# A nanobody against a Flavobacterium immunity protein

The surface this nanobody covers on its target, Immunity protein 27 of a Flavobacterium polymorphic toxin system, is assembled from helix, strand and loop segments. It mixes aromatic and aliphatic side chains with charged groups and glycine-rich turns.

Target sequence: MKFNIELKSDENLLIGSWKMDGGKVVVDEVCERIEKLKDNYLKKVTVDKSGWEILYQDPKDKRYWLLFYSNSEYHGGSAPTLKMITQTEVTEKFGLLK

Starting nanobody: QVQLVESGGGLVQAGGSLTLSCVASGRISSLISMGWFRQAPGKEREFVAAIMWFGDSTNYADSVKGRFTISRDDAKNTVYLQMNSLKPEETAVYYCAASRYPFGPDYRELVNYWGQGTQVTVSS

Backbone model:
């Protein structure tokens, strides 16, 4: 990919996970890509009241992306997932935007 | 690159109260959570409390629930730890912590940034 921090049109789900390196928990390559995308490419739109779900928008194709983390009761559940969601899902989770 | 600066530590009698503050600066838009750990001499650094950077969700160590409250002032990029009913065994260096991921007792390796620490001494 010429732009290493962009989302492809056929991508709709990035699932981060944790791995072991030298006996310590570290994040995987998908987690690092999600961090680069949210920091350098995606536009933050809003967040839910808890802070566990964050809505972003792709500035080029205007698709919505939900960043969320699993509940603390599950091992590996704090790793990020970035999932494309529809306008209907945005309205259901966050209400009317703008 | 995020910098964390703690303040508010000191000497207090058992049963007393203190408020710790931690100011975050730098690339703070990347943060997902902030919180506090503490380390008594000769012991491992242990989780105290965490708050999601963009929301209201909080998490506390069992030993401090009901006595400590974590909060945030978004205008000042500051996280507070209100410590009430302090016990002598809570004497420790308290460290501000920040991460790009949620953290708690089981995930301290996910802390990305630490403050320099502030001493809390609880006398009997």
């Amino acid at each position: 990919m010429k732009f290493n921090i962009e989302l492809k049109s056929d991508e709709n789900l990035l699932i981060g996970s944790w791995k072991m390196d030298g006996g310590k928990v570290v994040v995987d390559e998908v987690c690092e890509r999600i961090e680069k995308l949210k920091d350098n490419y995606l536009k933050k739109v809003t967040v839910d009241k808890s802070g566990w779900e964050i809505l972003y928008q792709d500035p080029k194709d205007k698709r919505y992306w939900l960043l969320f983390y699993s509940n603390s009761e599950y091992h590996g559940g704090s790793a990020p997932t970035l999932k494309m969601i529809t306008q209907t899902e945005v309205t259901e989770k966050f209400g009317l935007l703008k | 690159q995020v910098q964390l600066v703690e303040s508010g530590g000191g000497l207090v009698q058992a049963g007393g109260s203190l408020t710790l503050s931690c100011v975050a600066s730098g690339r703070i838009s990347s943060l997902i959570s902030m919180g506090w750990f503490r380390q008594a001499p000769g012991k491992e650094r242990e989780f105290v409390a965490a708050i999601m950077w963009f929301g209201d969700s909080t998490n506390y160590a069992d030993s401090v629930k009901g006595r400590f409250t974590i909060s945030r002032d978004d205008a000042k990029n500051t996280v507070y730890l209100q410590m009430n009913s302090l016990k002598p065994e809570e004497t420790a260096v308290y460290y501000c912590a920040a991460s790009r991921y949620p953290f708690g007792p089981d995930y301290r390796e996910l802390v990305n940034y630490w403050g320099q620490g502030t001493q809390v001494t609880v006398s009997s």

Numbering runs sequentially along each chain and follows no antibody scheme. All structures here are computed, and each effect on binding is a judgment drawn from the modelled interface, with nothing measured.

At the start, the binder's CDR1 loop meets target Lys38 and Tyr69, CDR2 lies along the stretch from target Lys44 to Ile54, and CDR3 reaches target residues including Trp18, Glu35 and Pro80. Each variant is built on the best design so far and compared with it. Substitutions always refer to the binder.

## 1. Tyr107→Ser + Leu110→Phe

Both original CDR3 residues rest against target Trp18. The variant ranks about the same, and the starting design stays. Ser107 hydrogen-bonds to the backbone of target His75, while Phe110 lies against target Trp18 and Val25. The new ring may make up for the one removed.

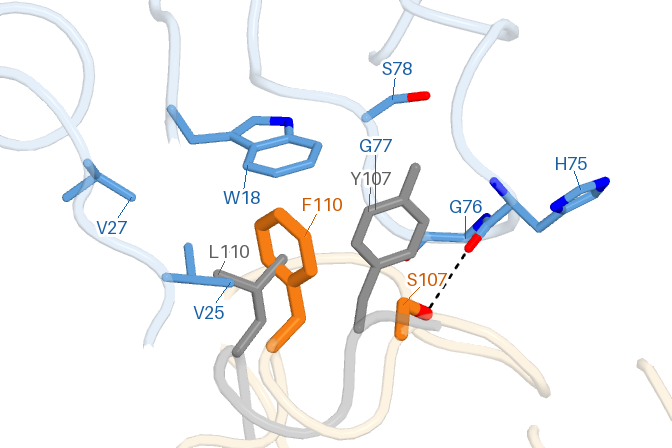
Tyr107→Ser + Leu110→Phe near target Trp18, Val25 and His75, with old side chains in gray, new ones in orange and target residues in blue. Throughout, dashed lines are the polar contacts of just the one model drawn; the text goes by what most predictions agree on, which may be fewer bonds.

## 2. Asp56→Glu

Asp56 in CDR2 forms a salt bridge with target Lys49 and backbone hydrogen bonds with target Lys49 and Ser50. The substitution is predicted to be harmless, but is not kept. Glu56 preserves the backbone pairing and lies against the lysine without the salt bridge, suggesting that this charge pair is dispensable.

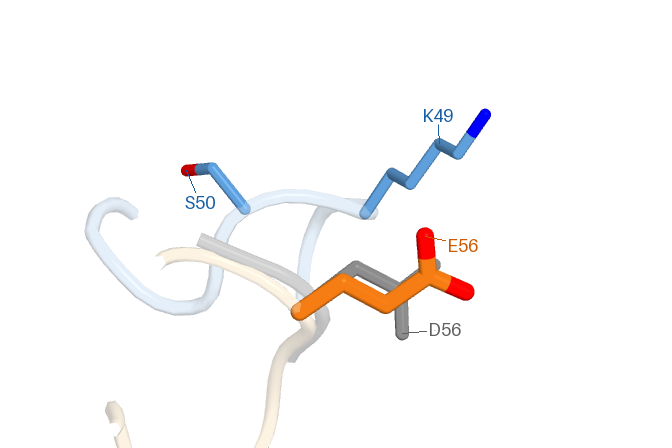
Asp56→Glu beside target Lys49 and Ser50.

## 3. Met34→Val + Phe54→His

Met34 in CDR1 has no lasting contact with the target, while Phe54 in CDR2 sits against target Lys44, Val47 and Ile54. This variant is a better predicted binder and becomes the best design so far.

His54 stays against target Val47 and hydrogen-bonds to Lys44, and Val34 remains out of contact. In CDR3, Arg100 gains a salt bridge and Tyr101 a hydrogen bond, both with target Glu35. These polar contacts may contribute, but neither substitution can be credited alone.

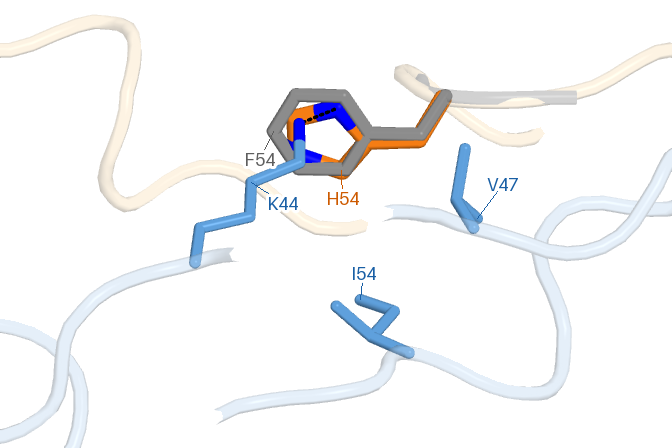
Phe54→His with target Lys44, Val47 and Ile54.

## 4. Tyr101→Asn + Asp106→Phe

In CDR3, Tyr101 nestles among target Trp18, Val27, Cys31, Glu35 and Pro80 and hydrogen-bonds to Glu35, whereas Asp106 only grazes target His75. The variant is expected to be a much weaker binder and is dropped.

Asn101 hardly reaches target Glu35, Tyr69 and Pro80, and Phe106 only brushes target Met20 and Tyr74. A small amide probably cannot fill the largely nonpolar space that holds the tyrosine, although the second substitution may also cost something.

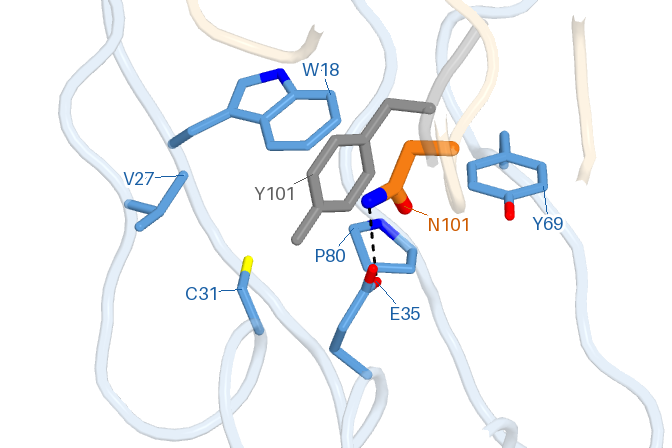
Tyr101→Asn among target Trp18, Val27, Cys31, Glu35, Tyr69 and Pro80.

## 5. His54→Ser

His54 hydrogen-bonds to target Lys44 and leans on Val47. With serine the ranking is essentially unchanged, so histidine stays. Ser54 makes both contacts too, and binder Arg27 picks up a hydrogen bond to target Asn40. A ring seems unnecessary at position 54.

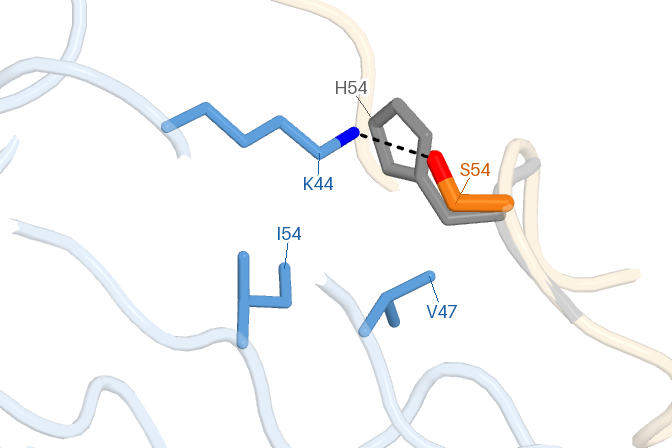
His54→Ser with target Lys44, Val47 and Ile54.

## 6. Ser30→Asn + Met52→Gln

Ser30 in CDR1 makes a backbone hydrogen bond with target Lys38, and Met52 in CDR2 lies on target Gly51 and Trp52. The pair ranks far worse and is discarded.

Asn30 touches target Lys38 and hydrogen-bonds to Asp39. Gln52 keeps methionine's neighbours and bonds to the backbone of target Ser50, but the backbone bonds from binder Asp56 to target Lys49 and from binder Ser57 to target Ser50 disappear. The new contacts may come at the expense of the pairing that positions CDR2.

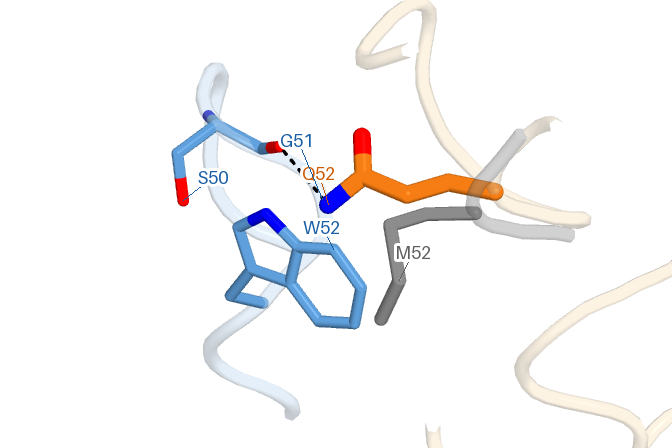
Met52→Gln against target Ser50, Gly51 and Trp52.

## 7. His54→Ile + Tyr107→His

His54 contacts target Lys44 and Val47, and Tyr107 now rests on target Val25 and His75. Together the substitutions are predicted to be very harmful, and neither is kept.

Binder Ile54 retains only target Val47, His107 moves to target Gly76, and binder Tyr101 loses its hydrogen bond to target Glu35. Both positions have accepted serine, so the cause may be isoleucine's branched shape, a shift in CDR3, or the combination.

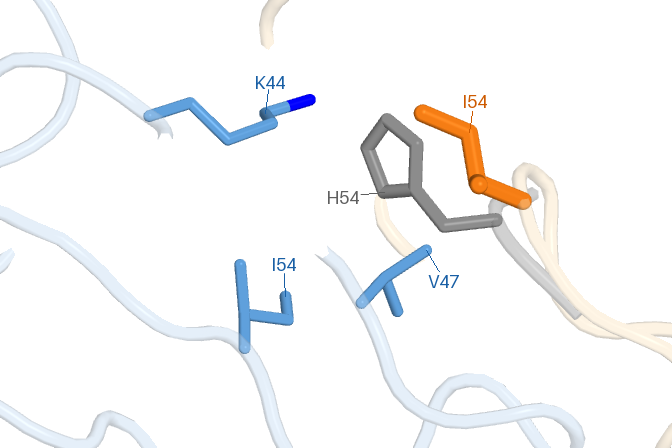
His54→Ile with target Lys44, Val47 and Ile54.

## 8. Ser30→Thr + Gly104→Ser

Ser30 has its backbone hydrogen bond with target Lys38, and Gly104 in CDR3 only skims target Gly76. The variant is expected to be a stronger binder, and both substitutions are carried forward.

Thr30 keeps the bond and also packs against target Asp39, plausibly through its extra methyl group. Ser104 hydrogen-bonds to the backbone of target Gly76. Either small addition could account for the gain.

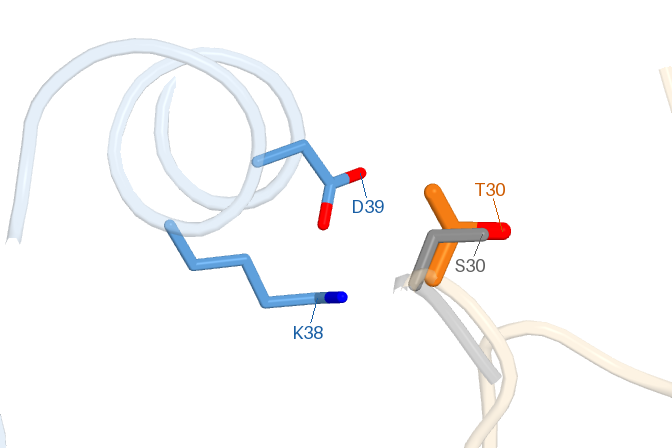
Ser30→Thr beside target Lys38 and Asp39.

## 9. Ser57→Asp

Ser57 in CDR2 lies against target Ser50, pairs with its backbone and hydrogen-bonds to target Trp52. Aspartate is predicted to be neutral and is not adopted.

Asp57 preserves these contacts and also packs on the tryptophan, so a short polar side chain seems sufficient. In CDR3, Phe103 and Asp106 gain contacts while Tyr101 loses its hold on target Trp18 and Glu35, changes that may offset each other.

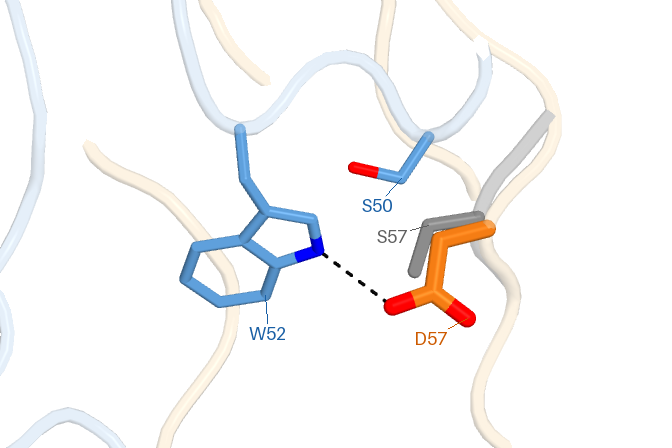
Ser57→Asp beside target Ser50 and Trp52.

## 10. Ser104→Pro

Ser104 hydrogen-bonds to the backbone of target Gly76. The proline variant ranks about level, and serine remains. Pro104 makes only glancing contact with target Gly76 and Gly77. The serine's bond therefore appears to matter little, unless proline compensates by stiffening the loop.

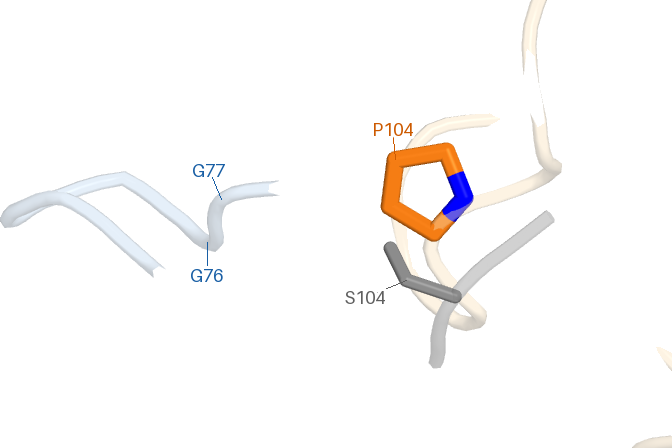
Ser104→Pro near target Gly76 and Gly77.

## 11. His54→Arg + Tyr101→Val

His54 contacts target Lys44 and Val47, while Tyr101 fills the site between target Trp18, Glu35 and Pro80. This is a far poorer predicted binder and is set aside.

The prediction settles on no reliable arrangement, so new contacts cannot be assigned. Valine lacks tyrosine's reach and hydroxyl, and arginine would bring positive charge near target Lys44; either could be responsible.

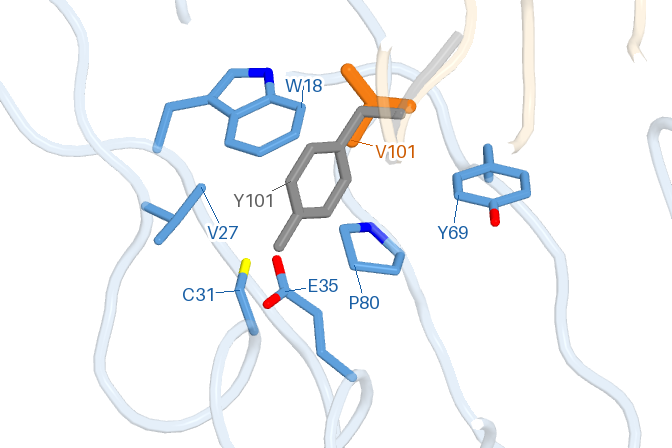
Tyr101→Val, laid onto the earlier design's pose, among target Trp18, Val27, Cys31, Glu35, Tyr69 and Pro80.

## 12. Ile32→Lys + Arg100→Tyr

Ile32 in CDR1 sits against target Tyr69, and Arg100 in CDR3 packs on target Glu35 and forms a salt bridge with it. The variant ranks much worse and is not retained.

Its placement on the target is uncertain. Plausibly, lysine is unwelcome at a nonpolar contact close to target Lys38, and tyrosine cannot supply the charge that complements target Glu35.

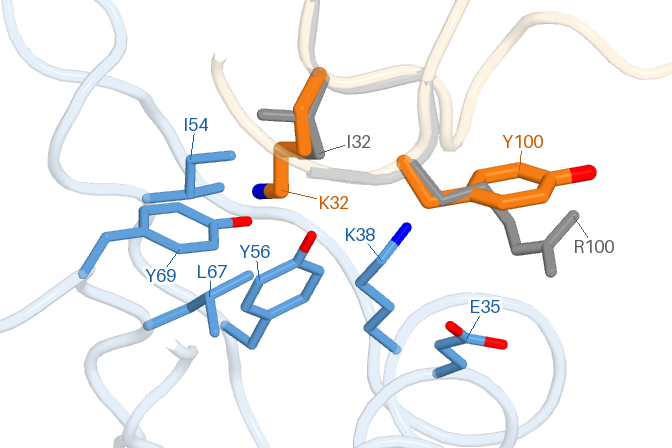
Ile32→Lys + Arg100→Tyr, laid onto the earlier design's pose, near target Glu35, Lys38 and Tyr69.

## 13. Glu109→Asp

Glu109 in CDR3 lies against target Lys24. Shortening it is predicted to be helpful, and this variant becomes the best design so far.

Asp109 packs on target Lys24 and Val25 and hydrogen-bonds to the Val25 backbone. Binder Phe103 gains contact with target Trp52, and binder Asp106 with target Val25. In exchange, binder Ile32 leaves target Tyr69, and binder Asp56 loses its backbone bond to target Ser50. With the charge unchanged, the shorter side chain probably lets CDR3 sit closer to the target strand.

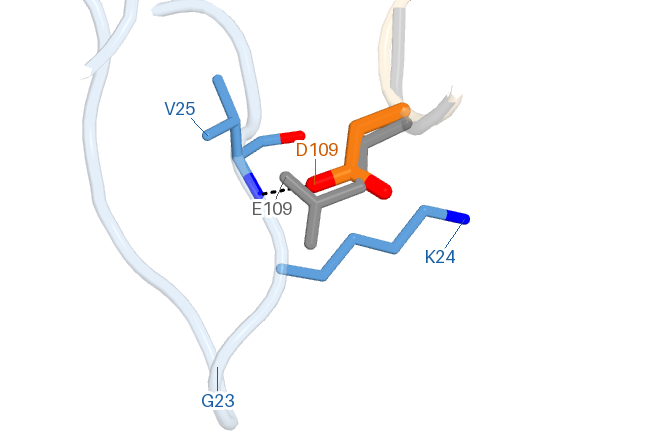
Glu109→Asp beside target Gly23, Lys24 and Val25.

## 14. His54→Leu

His54 still hydrogen-bonds to target Lys44 and touches Val47. Leucine is predicted to be harmless, though histidine is retained.

Leu54 packs on target Val47 and Ile54 without the lysine bond, and binder Arg27 loses its bond to target Asn40. Nonpolar packing can apparently replace the polar contact, so losing the Lys44 bond is unlikely by itself to explain variant 7.

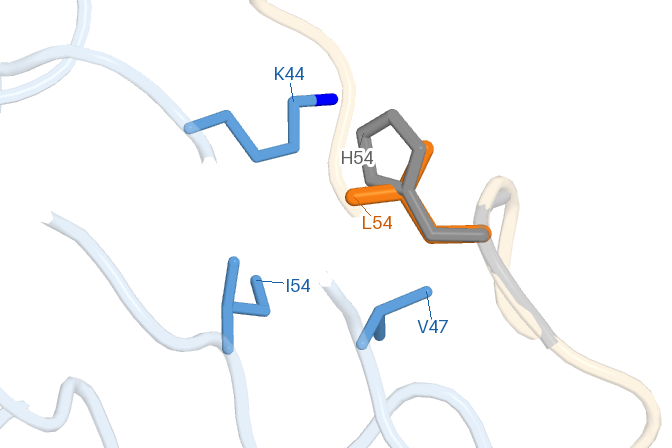
His54→Leu with target Lys44, Val47 and Ile54.

## 15. Ser57→His + Tyr101→Lys

Ser57 bonds to target Ser50 and Trp52, and Tyr101 occupies the site lined by target Trp18, Val27, Cys31, Glu35 and Pro80. The variant is expected to be a far weaker binder and is rejected.

No dependable complex emerges. Lysine could in principle pair with target Glu35, but it is a poor match for the nonpolar neighbours, and histidine may crowd the CDR2 pairing.

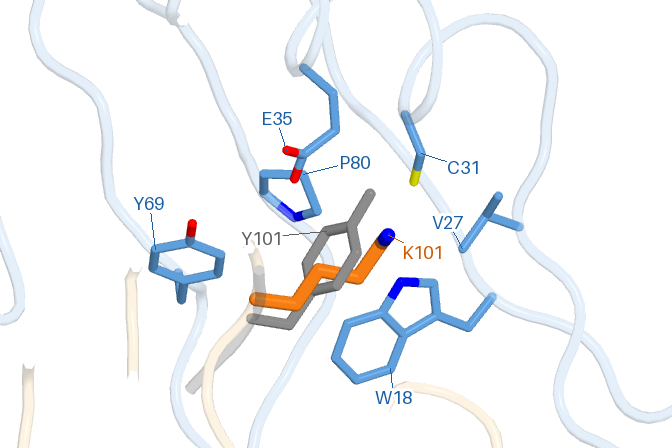
Tyr101→Lys among target Trp18, Val27, Cys31, Glu35, Tyr69 and Pro80.

## 16. Thr30→Ser + Asn112→His

Thr30 makes a backbone hydrogen bond with target Lys38 and packs on Asp39, while Asn112 in CDR3 has no persistent target contact. The pair ranks far worse and is dropped.

Ser30 keeps the bond but loses target Asp39, and His112 stays out of contact. Binder Phe103 and Asp106 lose the contacts gained in variant 13, while binder Ile32 and Asp56 recover theirs and Leu110 reaches target Val25. Serine served at position 30 in earlier designs, and these shifts do not readily explain so large a drop.

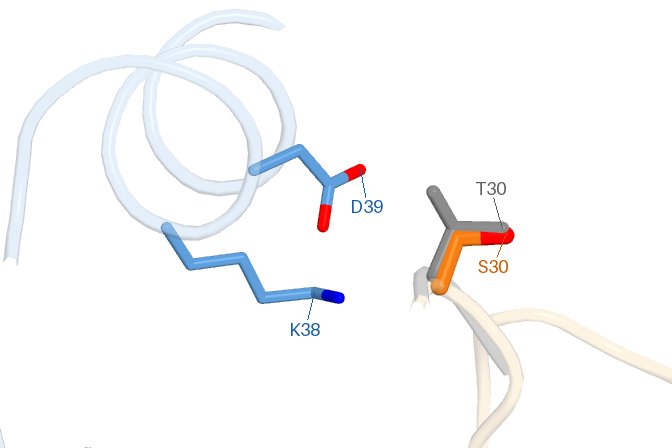
Thr30→Ser beside target Lys38 and Asp39.

## 17. Thr30→Gln + Ser57→Val

Thr30 contacts target Lys38 and Asp39, and Ser57 hydrogen-bonds to target Ser50 and Trp52. The result is a much poorer predicted binder, so the best design so far stands.

Gln30 keeps the backbone bond but not the packing on target Asp39. Val57 touches target Ser50 and Trp52 without bonding to either. Since serine and aspartate both make those bonds, their loss is a plausible cause, though glutamine may share the blame.

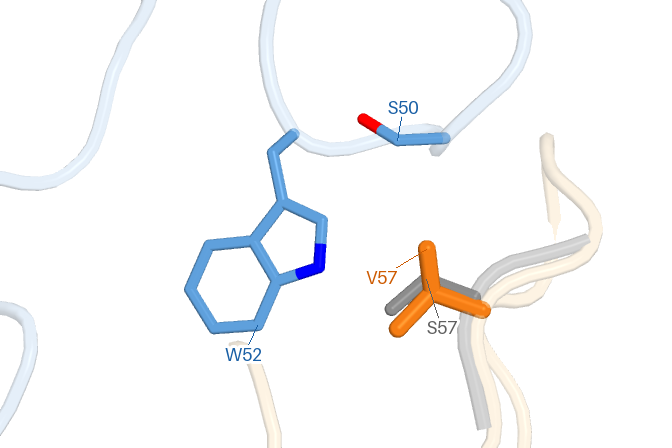
Ser57→Val beside target Ser50 and Trp52.

## 18. Gly55→Asp + Asp106→Ile

Gly55 in CDR2 lightly brushes target Lys49, Ser50 and Gly51, and Asp106 rests on target Val25. These substitutions are predicted to be strongly harmful and are not kept.

The modelled placement is too uncertain to show contacts. Glycine may permit a tight turn with no room for a side chain, or isoleucine may disturb CDR3.

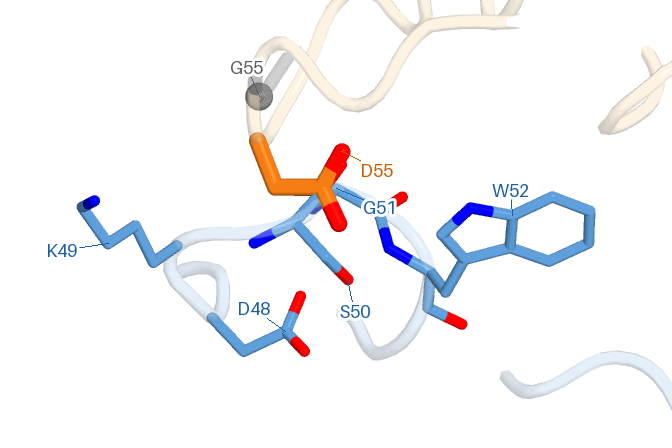
Gly55→Asp, laid onto the earlier design's pose, beside target Asp48, Lys49, Ser50, Gly51 and Trp52.

## The final design and what the target wants

The best design overall is variant 13, carrying Ser30→Thr + Met34→Val + Phe54→His + Gly104→Ser + Glu109→Asp. It ranks far better than the start, and its interface is predicted with confidence.

Final nanobody: QVQLVESGGGLVQAGGSLTLSCVASGRISTLISVGWFRQAPGKEREFVAAIMWHGDSTNYADSVKGRFTISRDDAKNTVYLQMNSLKPEETAVYYCAASRYPFSPDYRDLVNYWGQGTQVTVSS

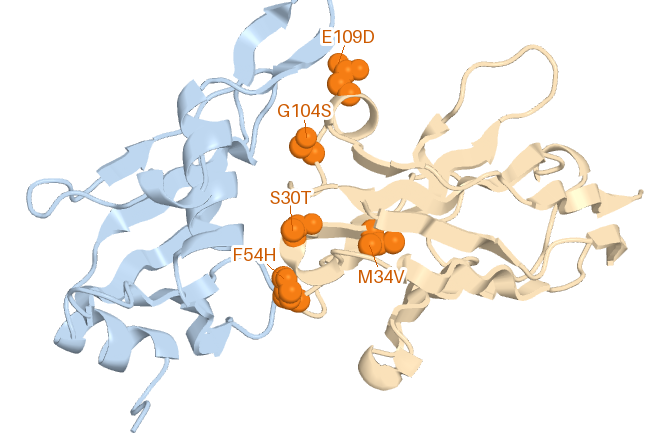
The whole final complex, with the target in pale blue, the binder in pale orange and side chains that differ from the start as orange spheres.

In CDR3, the predictions favor a large aromatic with a polar tip at position 101, where tyrosine fills the site around target Trp18, Val27 and Pro80 and bonds to Glu35. Every variant replacing it ranks far worse, although each carries a second substitution. Beside it, Arg100 supplies a positive charge for target Glu35, and Pro102 and Phe103 cover target Trp52. The one gain traced to a single substitution is the short acidic Asp109, which reaches the backbone of target Val25.

In CDR2, the predictions favor preserving the backbone pairing with target Lys49 and Ser50, with methionine at 52, glycine at 55, either acid at 56 and a short hydrogen-bonding residue at 57. Position 54 accepts histidine, serine or leucine about equally. In CDR1, they favor compact Thr30 against target Lys38 and Asp39, with nonpolar Ile32 alongside.

On the evidence of paired substitutions, the changes to avoid are removing the ring at 101, placing positive charge at 32 or 54, putting a bulky or nonpolar residue at 57 or 106, and disturbing the CDR2 backbone pairing, even in return for new hydrogen bonds.